# Side-chain replacements in a minibinder for an Escherichia coli tail fiber assembly protein

Target, the E. coli tail fiber assembly protein: MNNFKHFTPYTPEDPFVEWASYLISEDGQDWYECQKLFAEDTYKIAYDSDNIVRSIATDVSTLFPLNLSVVEVEMLPEGCDISGRWKYDNGEIVDTHTVEEAQGTA

Starting binder: QFFFYYNFRNNPEYKPYMSLVNALVQAAQYPDDEEYIEALAEVVKKKPEEIRKFIRESVEEIIEEVKEHPKLVSVFKKFLKLIQ

In silico complex, binder last:
């Protein structure tokens, strides 16, 4: 599953559309090149530096992940949305309300 | 109505700017993130007038569609002010 981290603005040396808004990942991948690597039938999740889910799309070309990371997952938890309740954690999308659990199991 | 499509089928050069508008619509629904709205506006302010006009018109159409939601309208109007 692809996970491209922390897209920020940059100016490519040879832009194919001179005035388009270009983004580059932490490891040097151009956002529009990254789009070609995602599978068509996955969910693309944009998440912030606190791992909070900020955007969800099936068509990756609808995302503009300014200051965000983008990961693909095969399935979403029921009720997953962009309300700020959901986090990306180790390949999964988790509900912050259900991660809270009591301590003290024997 | 989580995002808006214009006639990009005939001009794919504008598709990246539609994704920015989609990011704005989604960010406006997330509370307490005015800094991200301002970051999106900074990206748009660096663009030629043709592109800023296209984005302004797109956001104005969104405002009309969500006019019954004054909190969303307020965010979008702030965005329009920032990219003048």
């Amino acid at each position: 599953m692809n996970n491209f981290k922390h897209f920020t603005p940059y100016t490519p040396e040879d832009p194919f559309v001179e005035w388009a808004s270009y983004l580059i990942s932490e490891d040097g991948q151009d956002w529009y090149e990254c789009q070609k690597l995602f599978a068509e039938d996955t969910y693309k999740i944009a998440y912030d530096s606190d791992n909070i889910v900020r955007s969800i799309a099936t068509d990756v070309s609808t995302l503009f992940p300014l200051n965000l990371s983008v990961v693909e997952v095969e399935m979403l938890p029921e009720g997953c949305d962009i309300s700020g309740r959901w986090k990306y954690d180790n390949g999964e999308i988790v509900d912050t309300h259900t991660v809270e659990e009591a301590q003290g199991t024997a | 109505q989580f995002f808006f499509y214009y006639n990009f089928r005939n001009n794919p050069e504008y598709k990246p700017y539609m994704s920015l508008v989609n990011a704005l619509v989604q960010a406006a629904q997330y509370p307490d993130d005015e800094e991200y709205i301002e970051a999106l506006a900074e990206v748009v302010k660096k663009k030629p007038e043709e592109i800023r006009k296209f984005i302004r018109e797109s956001v104005e159409e969104i405002i009309e569609e969500v006019k019954e939601h004054p909190k969303l309208v307020s965010v979008f109007k702030k965005f329009l002010k920032l990219i003048q």

All structures and binding effects described here were computed, not measured.

## A27Y

In short, A27Y was predicted to bind far worse than the starting design. Binder A27, in helix 2, had no steady contact with the target, and with tyrosine there the complex could not be modelled with confidence. A large ring may not have fitted, though no lost contact explained the result. The starting design was kept.

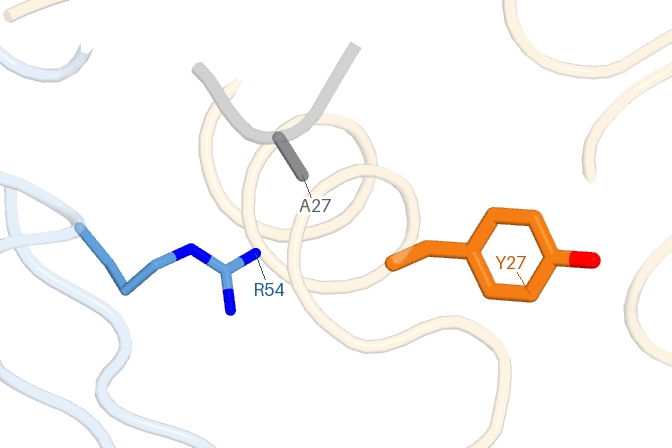
A27Y near target R54, with the variant laid onto the earlier pose, the old side chain gray, the new one orange and target residues blue. Throughout, dashed lines are the polar contacts of just the one model drawn; some don't hold up in repeat predictions, and the text doesn't count them.

## Y5R

The Y5R variant was expected to associate about as readily as the starting design. The binder's tyrosine, in helix 1, had rested against target T62, whereas the arginine found no lasting partner. That contact apparently contributed little, and the replacement was not adopted.

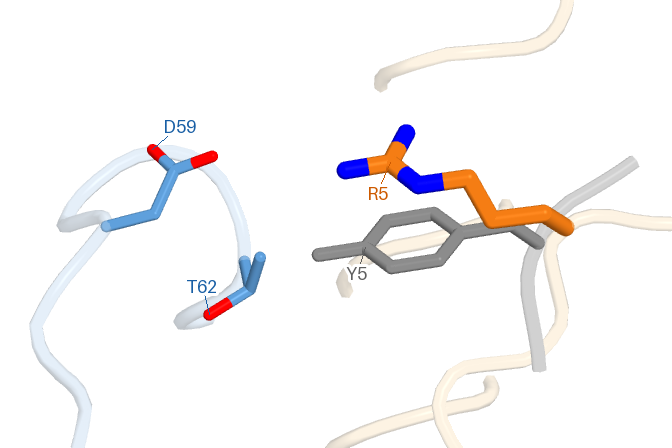
Y5R with target D59 and T62.

## A39R

A39R seemed to hurt predicted binding. The alanine, in binder helix 3, had only grazed target L66 and N67, and the arginine variant had no reliable bound arrangement. A long, charged side chain was probably hard to accommodate so near the target's leucine. A39 stayed.

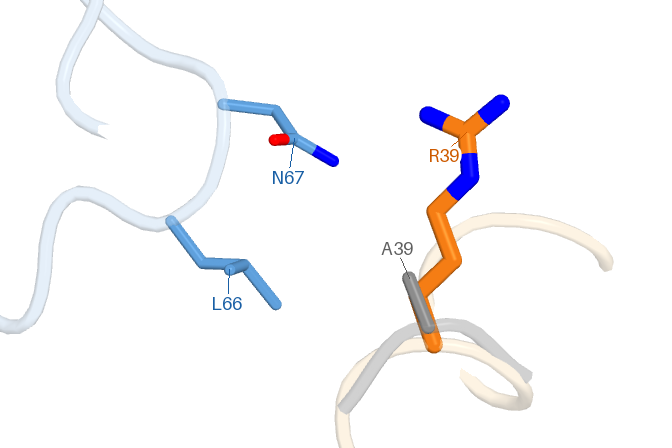
A39R beside target L66 and N67.

## A23I

A23I was predicted to strongly disfavor complex formation. Binder A23, in helix 2, had lightly touched target F64, and isoleucine left the binding mode uncertain. Although a larger hydrophobic group can look attractive beside a phenylalanine, I suspect there was too little room for one. The alanine was retained.

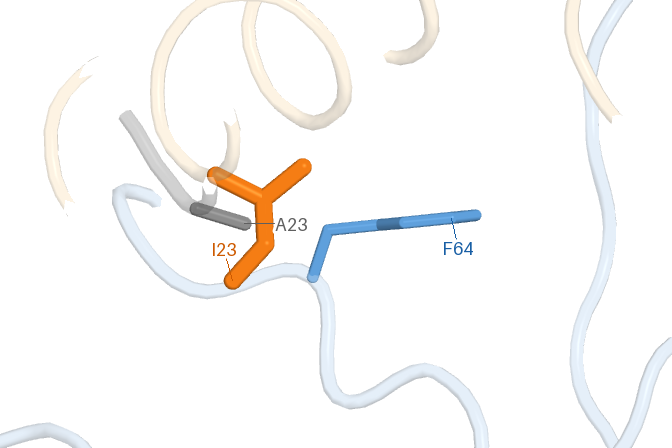
A23I beside target F64.

## L20Q and L40P

The modelled interface with L20Q and L40P was far poorer than that of the starting design. Binder L20, in helix 2, had packed against target F64, and L40, in helix 3, against F64 and L66. No dependable complex emerged. Glutamine brought a polar amide to a hydrophobic contact, and proline tends to disrupt a helix, so either could have been responsible. Both were discarded.

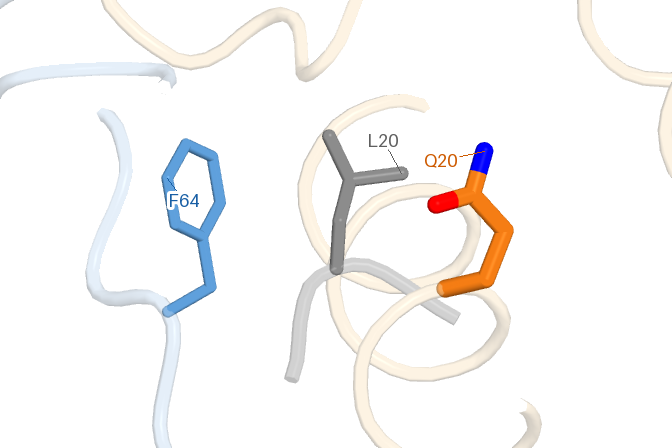
L20Q near target F64, with the variant superimposed on the earlier pose.

## K47L and I51P

When K47L and I51P were introduced, predicted binding improved greatly. Binder K47, in the loop before helix 4, had hydrogen-bonded to the backbone of target A20 and to S21, against which it also packed. The leucine merely brushed W19, A20 and S21. Likewise, binder I51 in helix 4 had packed on target W19, which the proline only skimmed.

Elsewhere, binder N22 gained a hydrogen bond to the backbone of target T62, and V43 came to lie against target F64 while L40 lost that contact. The local losses could not explain a gain, so the pair may have let the binder settle differently. Neither replacement could be credited alone, and both were carried forward in the best design so far.

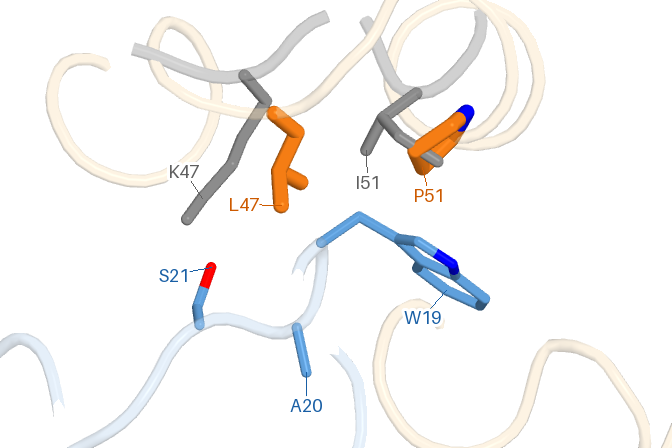
K47L and I51P with target W19, A20 and S21.

## L47R

For L47R, the prediction was weaker binding than the best design so far. In place of the leucine's glancing contacts with target W19, A20 and S21, the arginine packed on S21. Binder P16 gained contact with target Y32 and L40 with F64, but binder Y30 lost a hydrogen bond to the backbone of target I82. As lysine had also belonged to a lower-ranked design, this loop position may have suited an uncharged residue better. L47 remained.

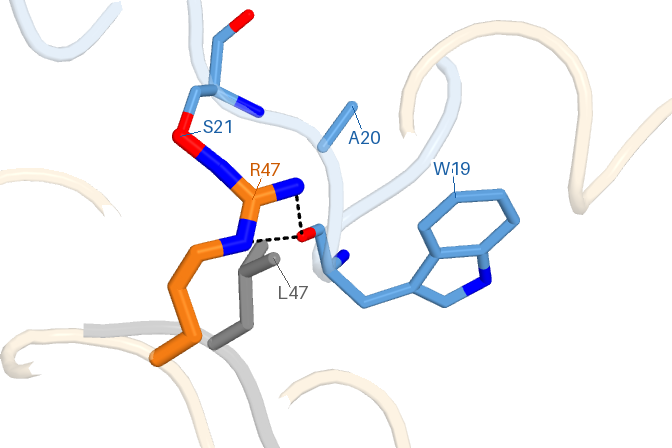
L47R with target W19, A20 and S21.

## Y36L

The Y36L variant was predicted to associate far less readily than the best design so far. Binder Y36, in helix 3, had both packed on target L66 and hydrogen-bonded to its backbone. Leucine, shorter and without a hydroxyl, made only faint contact with target R54 and L66. Losing both roles probably outweighed a new contact between binder Y14 and target W19. The tyrosine was kept.

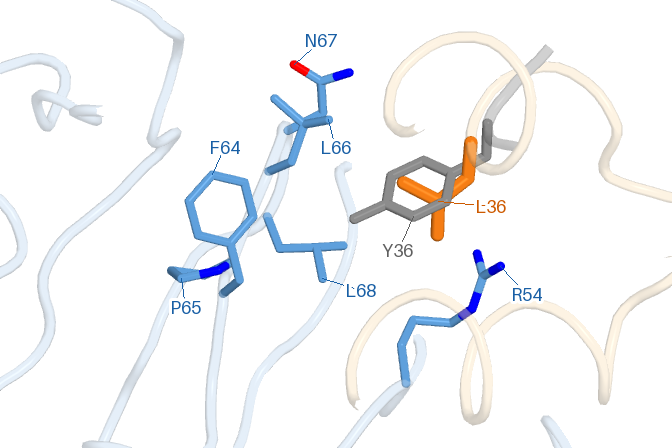
Y36L with target R54 and the stretch from F64 to L68.

## Y17L and Y36F

Together, Y17L and Y36F appeared to reduce predicted binding. In binder helix 2, leucine gave up the packing of Y17 against target W19. In helix 3, phenylalanine lay against target L66 and L68 but could not make the backbone hydrogen bond, while binder L40 regained target F64. The smaller penalty than for Y36L suggested that the ring was useful in itself, although the cost could not be divided between the missing hydroxyl and Y17L. Neither was taken forward.

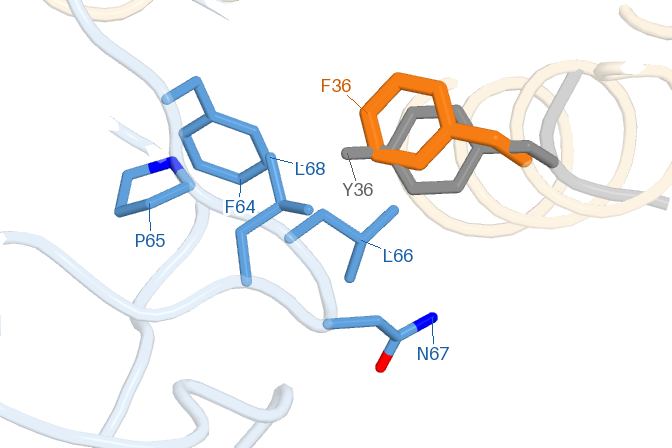
Y36F with target residues F64 through L68.

## V43E

V43E was predicted to favor complex formation. The valine, in binder helix 3, had packed on target F64 and L66. Glutamate kept both contacts and reached target P9, and binder L40 returned to F64. No salt bridge appeared, so the benefit plausibly came from length: glutamate's methylene groups can lie on a hydrophobic surface while its carboxylate stays in water. This candidate became the best design so far.

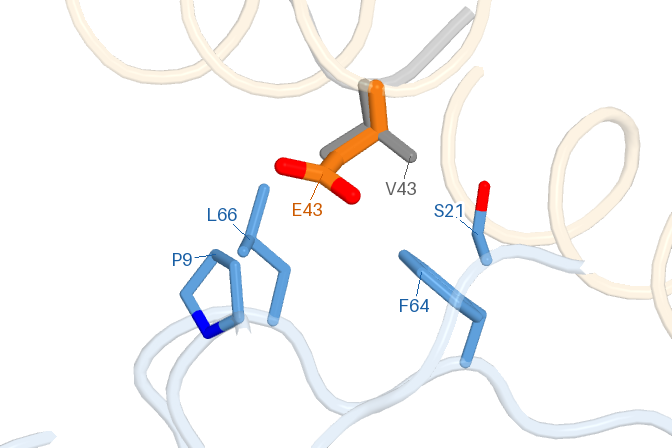
V43E with target P9, S21, F64 and L66.

## A23V

With A23V, the computed interface was much poorer than that of the best design so far. The light touch of binder A23 on target F64 gave way to a complex that could not be placed confidently. Valine and isoleucine both add bulk, branch at the beta carbon and favor helices less than alanine, so crowding or strain in helix 2 could have accounted for both results. A23 stayed.

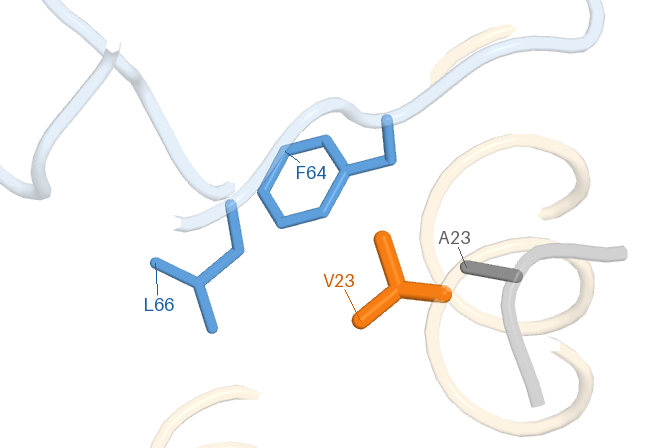
A23V near target F64 and L66.

## Q26H and L40W

Introducing Q26H and L40W sharply weakened predicted binding. Binder Q26, in helix 2, had hydrogen-bonded to target S55 and packed on I82, while binder L40 had covered target F64 and L66. The variant yielded no trustworthy bound structure. Either ring might have fitted badly, particularly the bulky tryptophan, but their effects were not separable. Both were dropped.

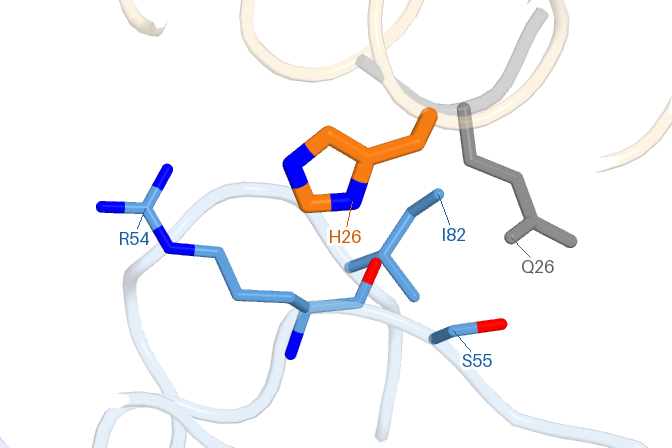
Q26H with target R54, S55 and I82, the variant overlaid on the earlier pose.

## Q26D

Put briefly, Q26D was predicted to bind better than the best design so far. The binder's aspartate kept the glutamine's hydrogen bond to target S55 and its packing on I82, so the contacts alone did not explain the gain. A shorter side chain has less freedom to lose on binding, and a negative charge may have suited the neighborhood of target R54. D26 was carried forward.

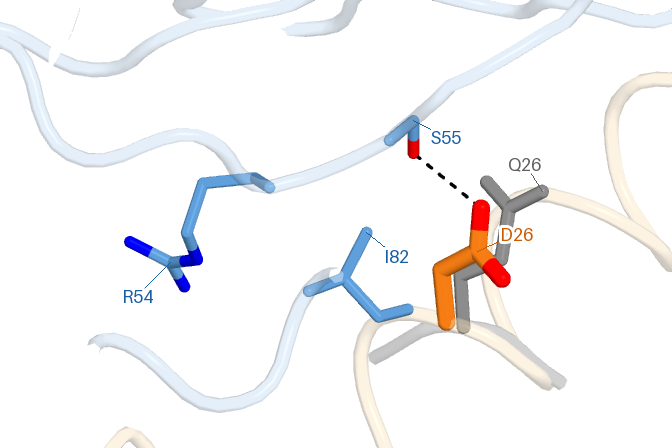
Q26D with target R54, S55 and I82.

## Y14K and Y30R

The variant bearing Y14K and Y30R was expected to associate less readily than the best design so far. Both positions lay in binder loops, and neither residue at 14 held a steady target contact. Y30, however, had hydrogen-bonded to the backbones of target V53, I82 and G84 and packed on R54, I82 and G84.

Arginine bonded to the backbones of target R54 and I82 and packed on R54 and S83, but put its positive charge close to that of R54. The salt bridge from binder D33 to R54 disappeared, as did packing of binder Q29 on target I82 and binder E43 on target F64. Repulsion was a plausible cause, though Y14K could not be excluded. Both tyrosines were retained.

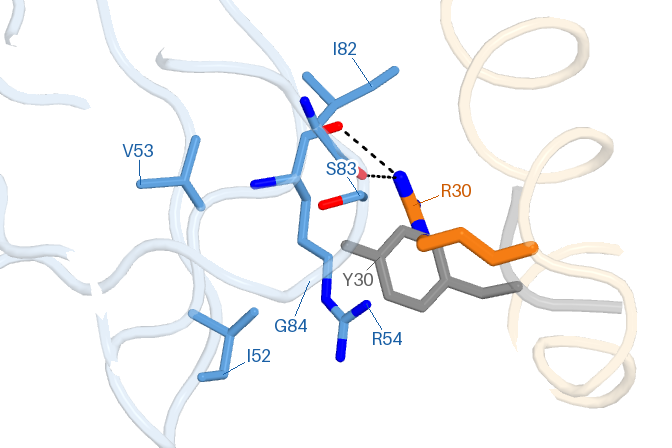
Y30R with target I52, V53, R54, I82, S83 and G84.

## R9V and D26M

R9V with D26M seemed to impair predicted binding. Position 9, in binder helix 1, had no persistent target contact before or after. Methionine at 26 still packed on target I82 but lost the hydrogen bond to S55. Binder Y30 gained contact with target S83, while the salt bridge between binder D33 and target R54 was lost. This fitted a preference for a compact polar group at 26, though R9V may have contributed. The pair was not adopted.

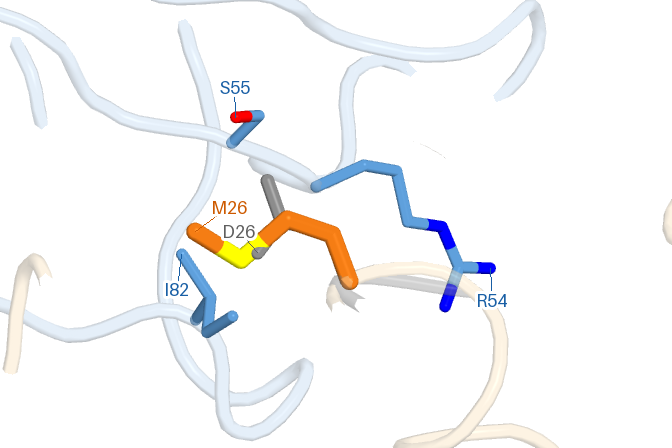
D26M with target R54, S55 and I82.

## Y5F

Y5F was expected to leave complex formation unaffected. In the best design so far, binder Y5 no longer had a steady target contact, and phenylalanine made none either. The hydroxyl apparently had no role at the interface, and the design stayed as it was.

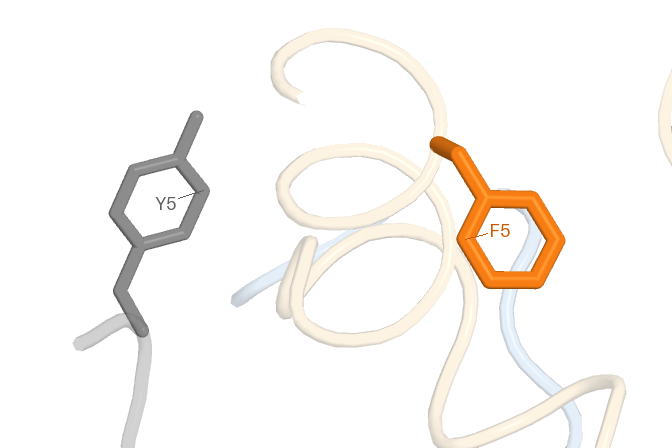
Y5F, with the old binder laid onto the new pose and no target residue near enough to draw.

## Y5K and L20V

The modelled interface with Y5K and L20V was about as good as that of the best design so far. Unlike the tyrosine, binder K5 hydrogen-bonded to target S55 and the backbone of I56, and packed on A57 and T62. Binder V20 preserved the leucine's contact with target F64. Either the lysine's contacts were worth little or they offset a cost of the smaller valine. Neither replacement was kept.

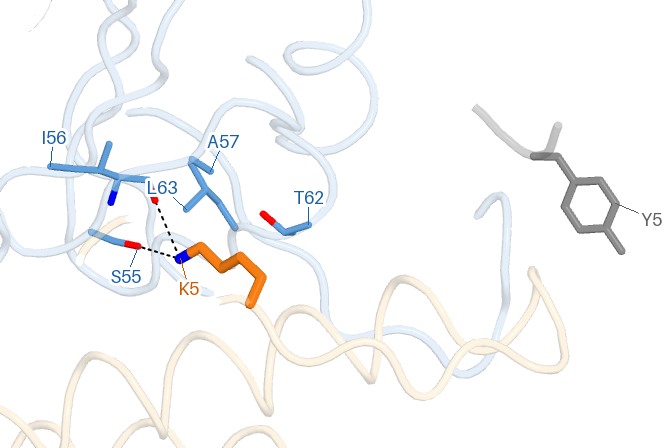
Y5K with target S55, I56, A57, T62 and L63, the old binder laid onto the new pose.

## E50K

When E50K was introduced, predicted binding was essentially unchanged. Neither glutamate nor lysine at this position in binder helix 4 engaged the target steadily, which probably explained why reversing the charge mattered so little. E50 remained.

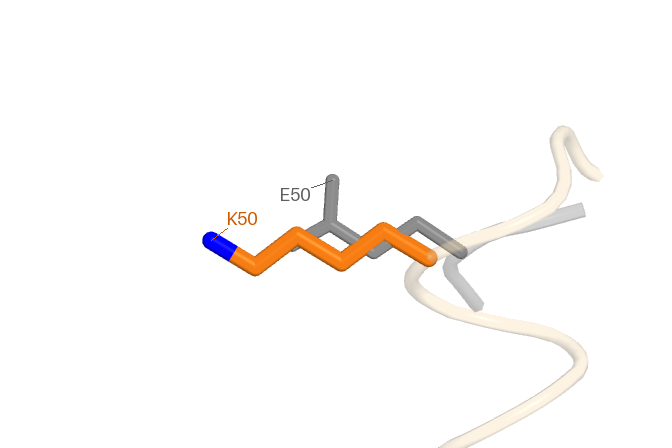
E50K, with no target residue close enough to be shown.

## The final design

The best design overall carried Q26D, V43E, K47L and I51P. It was predicted to bind far better than the starting design, with a confidently modelled interface.

Final binder: QFFFYYNFRNNPEYKPYMSLVNALVDAAQYPDDEEYIEALAEEVKKLPEEPRKFIRESVEEIIEEVKEHPKLVSVFKKFLKLIQ

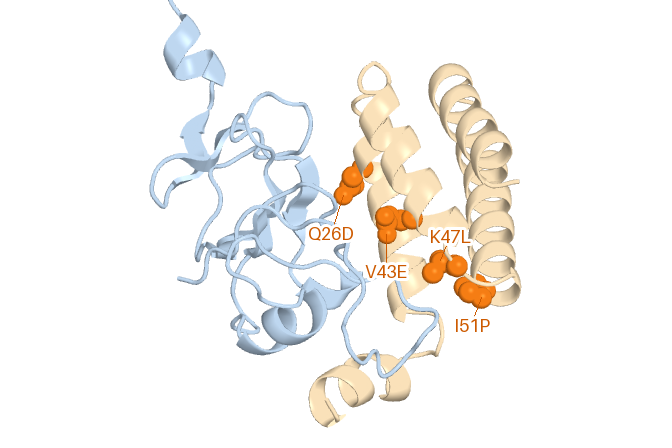
The whole final complex, with the target pale blue, the binder pale orange and the side chains that differ from the start as orange spheres.

## What this target wants from a binder

The predictions favored hydrophobic cover for the target loop bearing F64 and L66. Binder S19, L20, L40 and E43 packed there, with the glutamate also reaching target P9, while binder N22 bonded to the backbone of target T62. Tyrosine suited binder position 36, offering a ring for L66 and a hydroxyl for its backbone.

Around target R54, S55 and I82, the models favored polar and acidic partners: aspartate at binder 26 for S55, D33 for a salt bridge to R54, and Y30 for packing and backbone hydrogen bonds. Near target W19 and A20, they favored keeping binder Y17 and pairing leucine at 47 with proline at 51.

The predictions argued against enlarging the binder's alanines at 23, 27 and 39, and against arginine at 47. Proline or tryptophan at 40, glutamine at 20, histidine or methionine at 26 and a positive charge at 30 also looked best avoided, although each was tested only alongside another replacement. Positions 5 and 50 appeared tolerant, and extra contacts alone did not reliably improve predicted binding.